Substitutions in a minibinder for an ADP-ribosylglycohydrolase family protein

The target is a bacterial ADP-ribosylglycohydrolase family protein.

Target sequence: MEVCYEGSKDRQIDSNKRRACVGPVGWAFDTIEDVLVYAKCSAECTHNHPEGIKGAQATALCVLMGRKGLSKEEIRSEISARFGYNLNFTCDEIRNTYKWGGTCQDTVPQAIVAFLDGNNFEDCIRNAVSIGGDSDTIACITGSIAEAYYGVPEELYVEAFNRLTPHFKNVVTEFEEKFGNNIL

Starting binder sequence: SHDIQKIMEYASDLAMEMMKELLSQGPDLYILIKAIAFFPKFFRRFFLFYFRFSGGDDDFRRRRRRRRH

A model of the two together, with the target as the first chain:
Amino acid sequence: MEVCYEGSKDRQIDSNKRRACVGPVGWAFDTIEDVLVYAKCSAECTHNHPEGIKGAQATALCVLMGRKGLSKEEIRSEISARFGYNLNFTCDEIRNTYKWGGTCQDTVPQAIVAFLDGNNFEDCIRNAVSIGGDSDTIACITGSIAEAYYGVPEELYVEAFNRLTPHFKNVVTEFEEKFGNNIL
Amino acid sequence: SHDIQKIMEYASDLAMEMMKELLSQGPDLYILIKAIAFFPKFFRRFFLFYFRFSGGDDDFRRRRRRRRH
């Protein structure tokens, strides 16, 4: 499985951030087909790496399925079949294998498994961080899916808000005061 | 689809700045969990607002008059 499409002309693309940024597509649309189309459109705007697009589509589809109430086994099956990811492993298996020098080429399957193994929102994030590698990006992808499936504990959200700079607090507060009641 | 791409870019840039600021406060797991609790929820809410109301929703235009600098 070649993650690198490297020839001298291939773009060196950090597609992990794009995968973290497509969760809203899974909220904006209600069909798999629309989610796939618009996740691709969104990812192409920043980078056009094929594995980045595939990861963005998988992430957004997990978000759709999660907010629609599909079971974790339904999500695992659909994502594995559609994208060809091997999702039949656990976080414990990855941690132990990683100690032996294994290299992960694609963060999206790991982020999805971190979600699948979790019992609540925070547990999913702890799983994602425990895997290693680009753990901040993995955790962002996992968090988008876990938010759709579990919701975010209000106390964690409020505590994060309280740590924002005054400028960012004002941005969030103005948004929520004027428009937040009109949005899920 | 041009509107979705522009809104995504704007919303993601803003949300990522907020997340980076939170993460700059320390490397510990406590801060990371809070940053990850904040980012996806705020980002999707911000995105959905602009997507649904900028995509031709007349109610959006009536409610969101903005001056540019």

All structures and binding outcomes here are computed predictions, not measurements.

What does F43Q do to the starting binder? Predicted binding is improved. In the binder's second helix, F43 rests against target C21 and P24. Glutamine keeps the P24 contact and hydrogen-bonds to the C21 backbone, while binder F39 gains contact with target C140. An amide can satisfy a backbone polar group as a phenyl ring cannot, which probably explains the gain. This mutant becomes the working design.

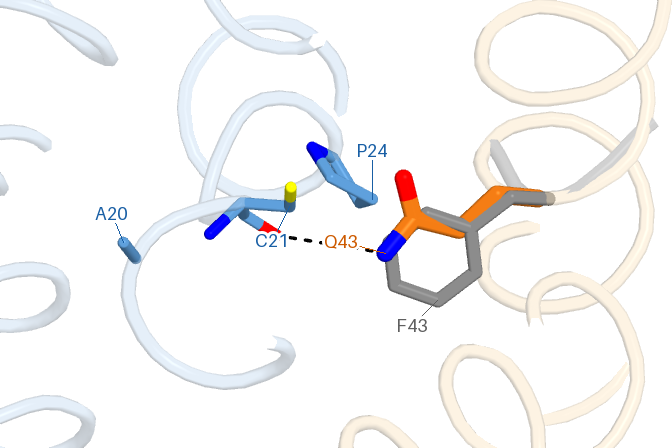
F43Q beside target A20, C21 and P24, with the old side chain gray, the new one orange and target residues blue. Here and below, any dashes link polar atoms that lie close in one sampled model; a bond that most other predictions lack is treated as absent in the text.

How does D13S+L23S+P27M+F38A compare? It ranks far worse and is dropped. Binder positions 13, 23 and 27 have little or no contact with the target, but F38, in the second helix, lies against target Y157, A160, L164 and V172. Alanine only grazes A160, and the binder shifts. Emptying this hydrophobic patch is the likeliest cause, though F38A is not tested alone.

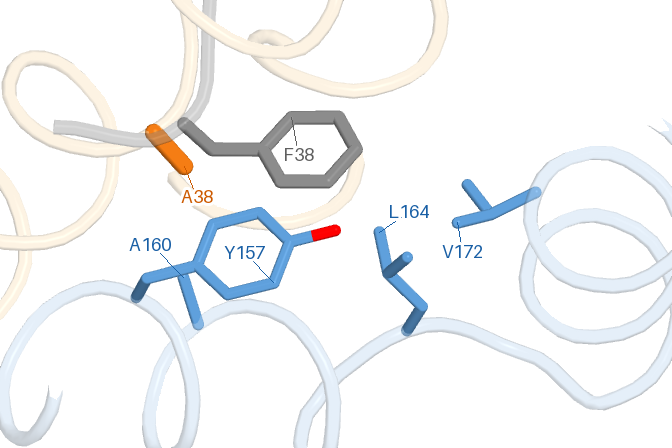
F38A with target Y157, A160, L164 and V172.

What follows from L22I+K34L+K41R+D57S? Predicted affinity rises, and all four substitutions enter the working design. Binder K34 forms a salt bridge with target E159 but sits near the like charge of R163. Leucine gives up both interactions and lies against target L156, E159 and R163. Binder I22 retains target A160 and L164, binder R41 keeps the bridge to target E154, and loop position 57 makes no lasting contact. Replacing repulsion with nonpolar contact may help, but the credit cannot be assigned.

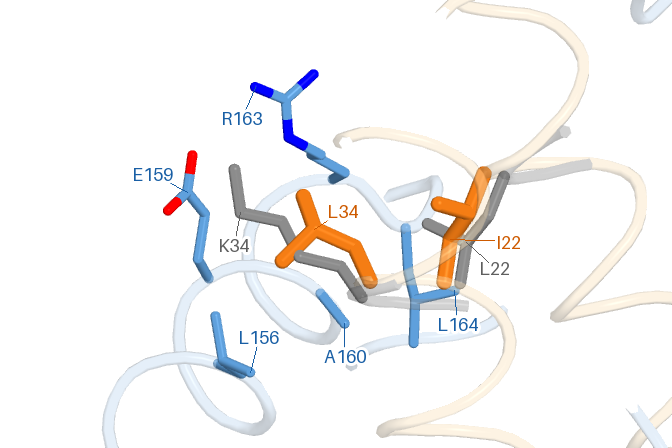
K34L and L22I with target L156, E159, A160, R163 and L164.

Does D59P make a difference? Predicted binding is essentially unchanged, so the working design stays. Neither residue at this third-helix position holds a contact with the target, and the loss of binder M16's contact with target I13 has no evident cost.

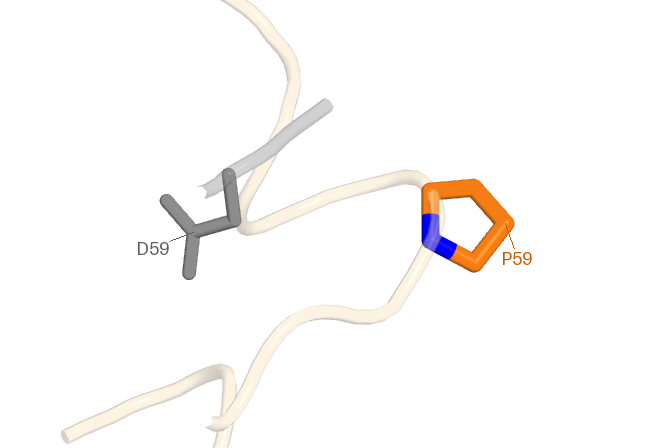
D59P, with the old binder overlaid on the new pose and no target residue near enough to draw.

How does I36Y+F53N fare? It outperforms the working design in silico and replaces it. Binder I36, in the second helix, touches target I125, A139 and C140; tyrosine keeps these and reaches V129 and D136 as well. Binder position 53 has no stable contact before or after. Fuller coverage by the larger ring is thus a plausible explanation, although the substitutions are not separated.

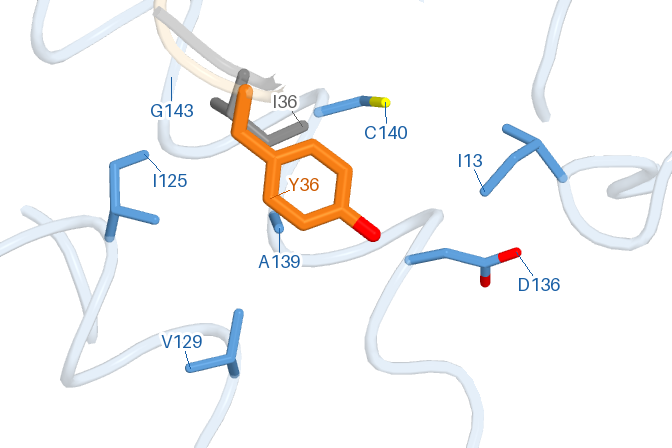
I36Y with target residues including I125, V129, D136, A139 and C140.

What happens with I33P+F42Y+R44Q+R52M? Predicted affinity falls sharply, and the mutant is discarded. Glutamine at binder position 44 loses arginine's salt bridge to target E147 and hydrogen bond to the L184 backbone. Binder P33 loses target I125 and L156, and may distort its helix, while binder M52 loses faint contacts with target W27 and L184. A new hydrogen bond from binder Y42 to target E176 does not rescue the set. Positions 33 and 44 are the leading suspects.

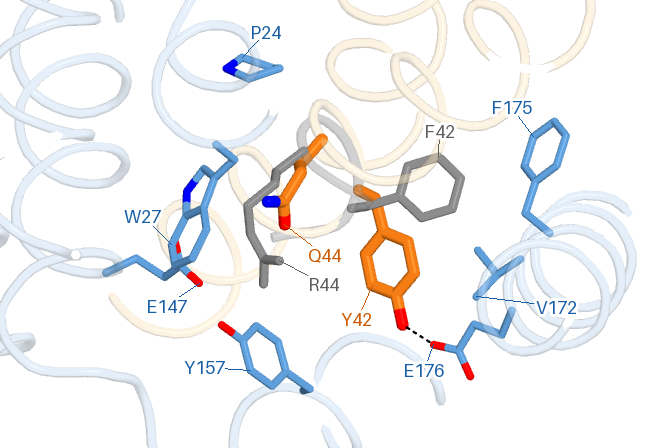
R44Q and F42Y with target residues including W27, E147, V172 and E176.

Where does S1M+F49Y rank? About level with the working design, which is retained. The binder's first residue trades target C41 for Y38. Tyrosine at binder position 49 meets target F175, F179 and I183 just as phenylalanine does, suggesting that either ring suits this hydrophobic surface.

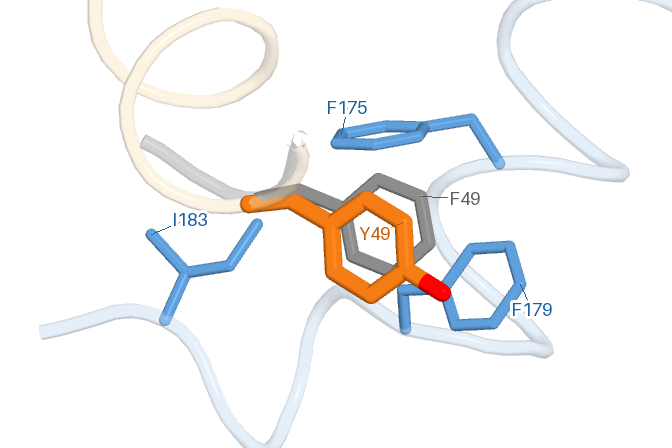
F49Y with target F175, F179 and I183.

What is the effect of E21W+L34P+R41Y+F60Y? Predicted binding hardly moves, and nothing is carried forward. Binder W21, in the first helix, adds contact with target L164 and a hydrogen bond to the R163 backbone, and binder Y60 hydrogen-bonds to target D34. Meanwhile, binder P34 loses target L156 and R163, and binder Y41 loses the bridge to target E154. Gains and losses may cancel, or each may be small.

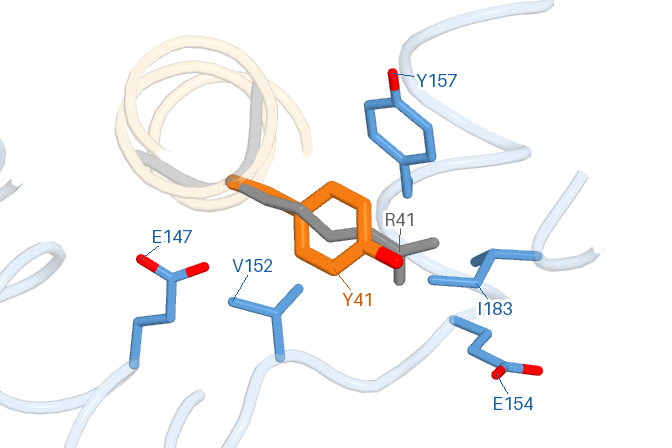
R41Y with target E147, V152, E154, Y157 and I183.

And Q5K+R41K? Predicted affinity stays about the same, leaving the working design in place. Binder K5 still touches target C41 and C45 but lacks glutamine's hydrogen bond to the C41 backbone. Binder K41 stays against target V152 and Y157 without bridging to E154, and binder E9 loses its bridge to target R18. These polar links appear dispensable here.

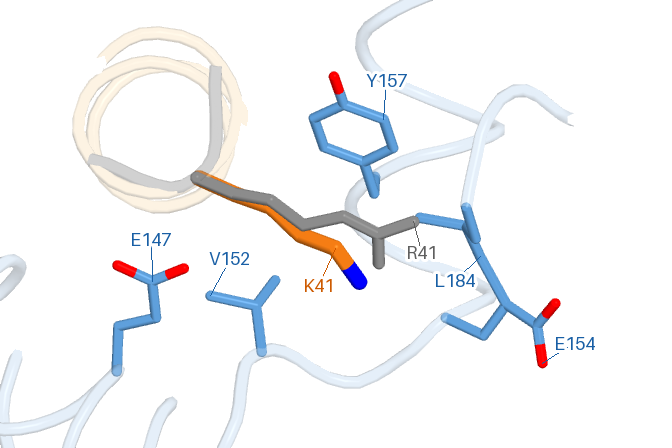
R41K with target E147, V152, E154, Y157 and L184.

What does E17S+N53S bring? It ranks much the same and is not adopted. Binder E17 only brushes target F168, and serine settles against that same ring. Binder position 53 remains without a stable partner, so little seems to be at stake at either site.

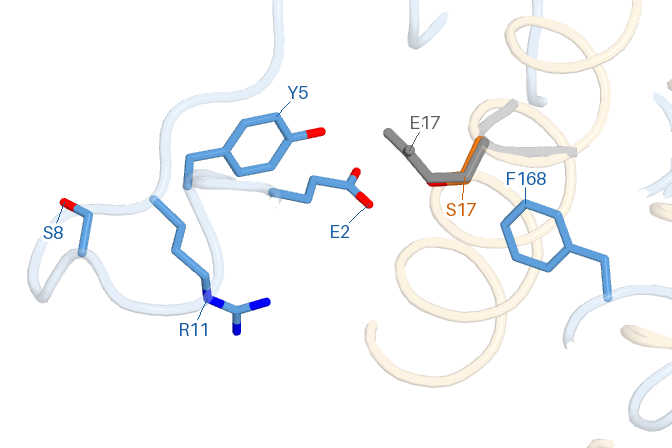
E17S with target E2, Y5, S8, R11 and F168.

How does the binder respond to A37I+F60L? Predicted binding is reduced, and the pair is rejected. Binder A37 nestles against target F121 and L156. Isoleucine also reaches V152 and Y157, but binder I33 loses target L156, and binder Y36 loses target V129 and D136. Since binder position 60 has no lasting contact either way, the branched side chain at 37 probably pushes its neighbors off the target.

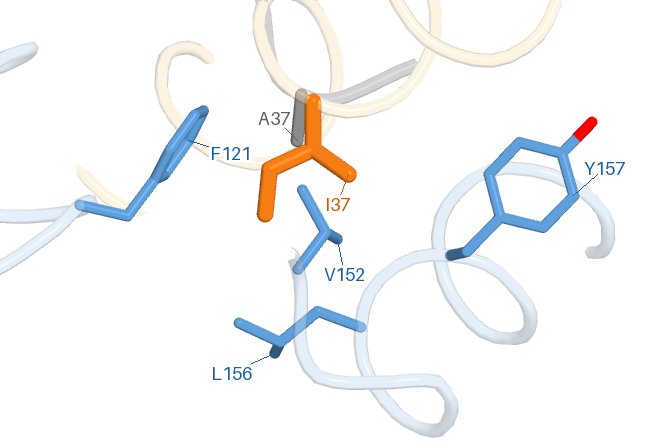
A37I with target F121, V152, L156 and Y157.

What about the charge reversal R45E? Predicted binding is about unchanged, and the working design keeps arginine. Binder R45 bridges to target E176, hydrogen-bonds to the G180 backbone and touches F175 and I183. Glutamate keeps only F175 and puts a negative charge near E176. The contacts do not explain why this is tolerated.

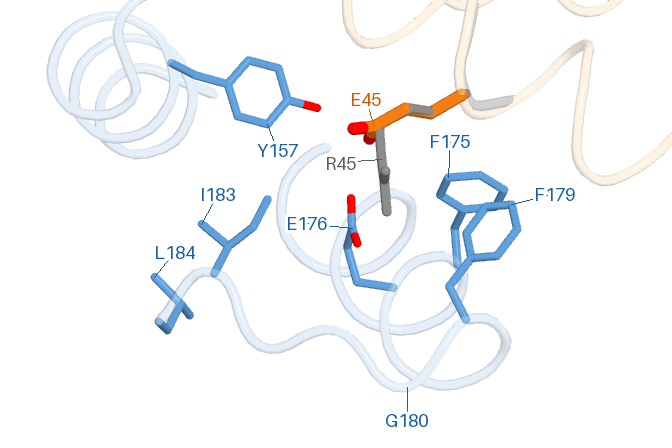
R45E with target residues including F175, E176, G180 and I183.

Does L32Q alter the ranking? Not appreciably, so leucine stays. Both side chains, early in the binder's second helix, lean on target V129. Glutamine's methylene groups may supply all the nonpolar surface that this contact needs.

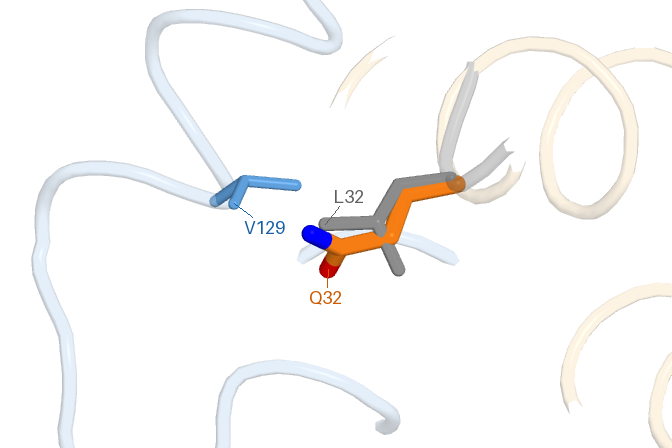
L32Q with target V129.

What comes of E17Y+A37M+F47M+L48W? The mutant underperforms by a wide margin in silico and is set aside. In the working design, binder A37 meets target F121 and L156, binder F47 meets target P24, and binder L48 meets target W27 and A28. The mutant cannot be placed reliably, so its contacts are unknown. Crowding at 37 would fit the isoleucine result, but the other substitutions could contribute.

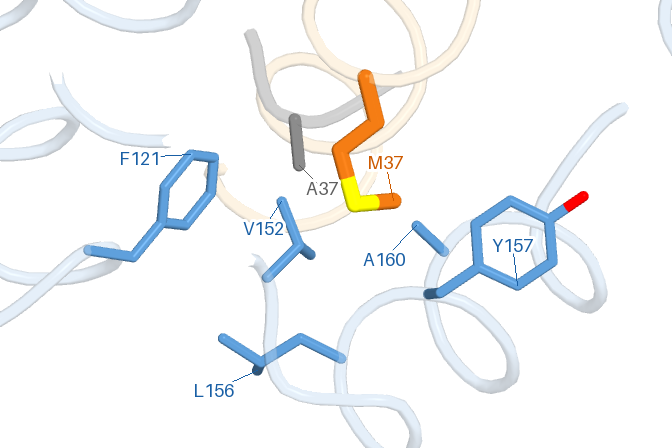
A37M with target F121, V152, L156, Y157 and A160.

How does M16F+M19Q+A37R+F38V perform? It ranks far worse and is not kept. Its bound position is too uncertain to read, so only the old contacts offer clues. The substitutions put a long, charged residue where alanine meets target F121 and L156, remove the ring lying on target Y157, A160 and L164, and make a partner of target C140 polar. Any of these could hurt; binder M16 has no stable contact to lose.

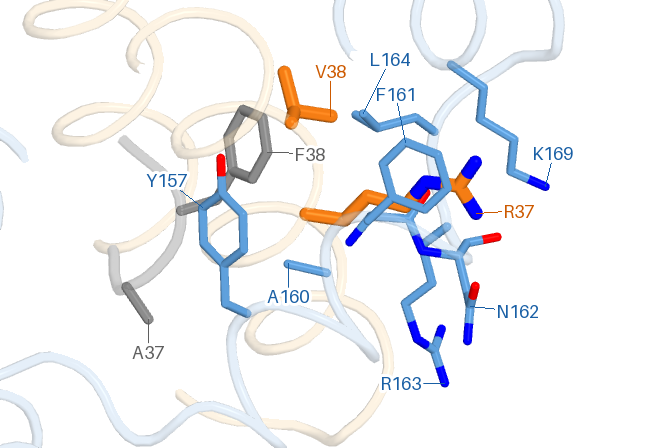
A37R and F38V, overlaid on the working design's pose, with target residues including Y157, A160 and L164.

The best design is the starting binder with L22I+K34L+I36Y+K41R+F43Q+F53N+D57S. It ranks far better than the start, and its interface is predicted with confidence.

Final binder sequence: SHDIQKIMEYASDLAMEMMKEILSQGPDLYILILAYAFFPRFQRRFFLFYFRNSGGSDDFRRRRRRRRH

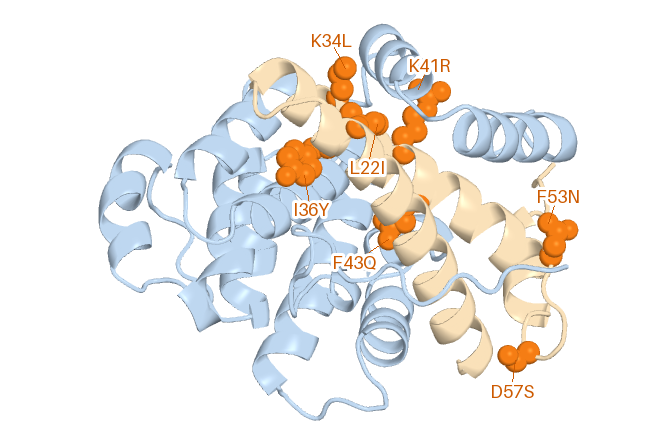
The final complex, with the target pale blue, the binder pale orange and side chains that differ from the start as orange spheres.

The predictions favor a binder whose second helix carries most of the interface, supported by first-helix residues such as M18 and I22. The clearest preference is for glutamine over phenylalanine at binder position 43, where it can bond to the target's C21 backbone. Evidence from combined substitutions points to tyrosine at 36 across target I125, V129 and D136, a small residue at 37 against target F121 and L156, and a large hydrophobic ring at 38 against target Y157, A160 and L164. It also supports isoleucine at 33, uncharged leucine at 34 beside target R163, and arginine at 44 paired with target E147.

Binder positions 32, 41, 45 and 49 touch the target but tolerate the replacements tried, so a modelled salt bridge is not necessarily an important one. The predictions argue against bulk at 37, a smaller side chain at 38, proline at 33 and loss of the charge at 44, though each is seen only alongside other substitutions.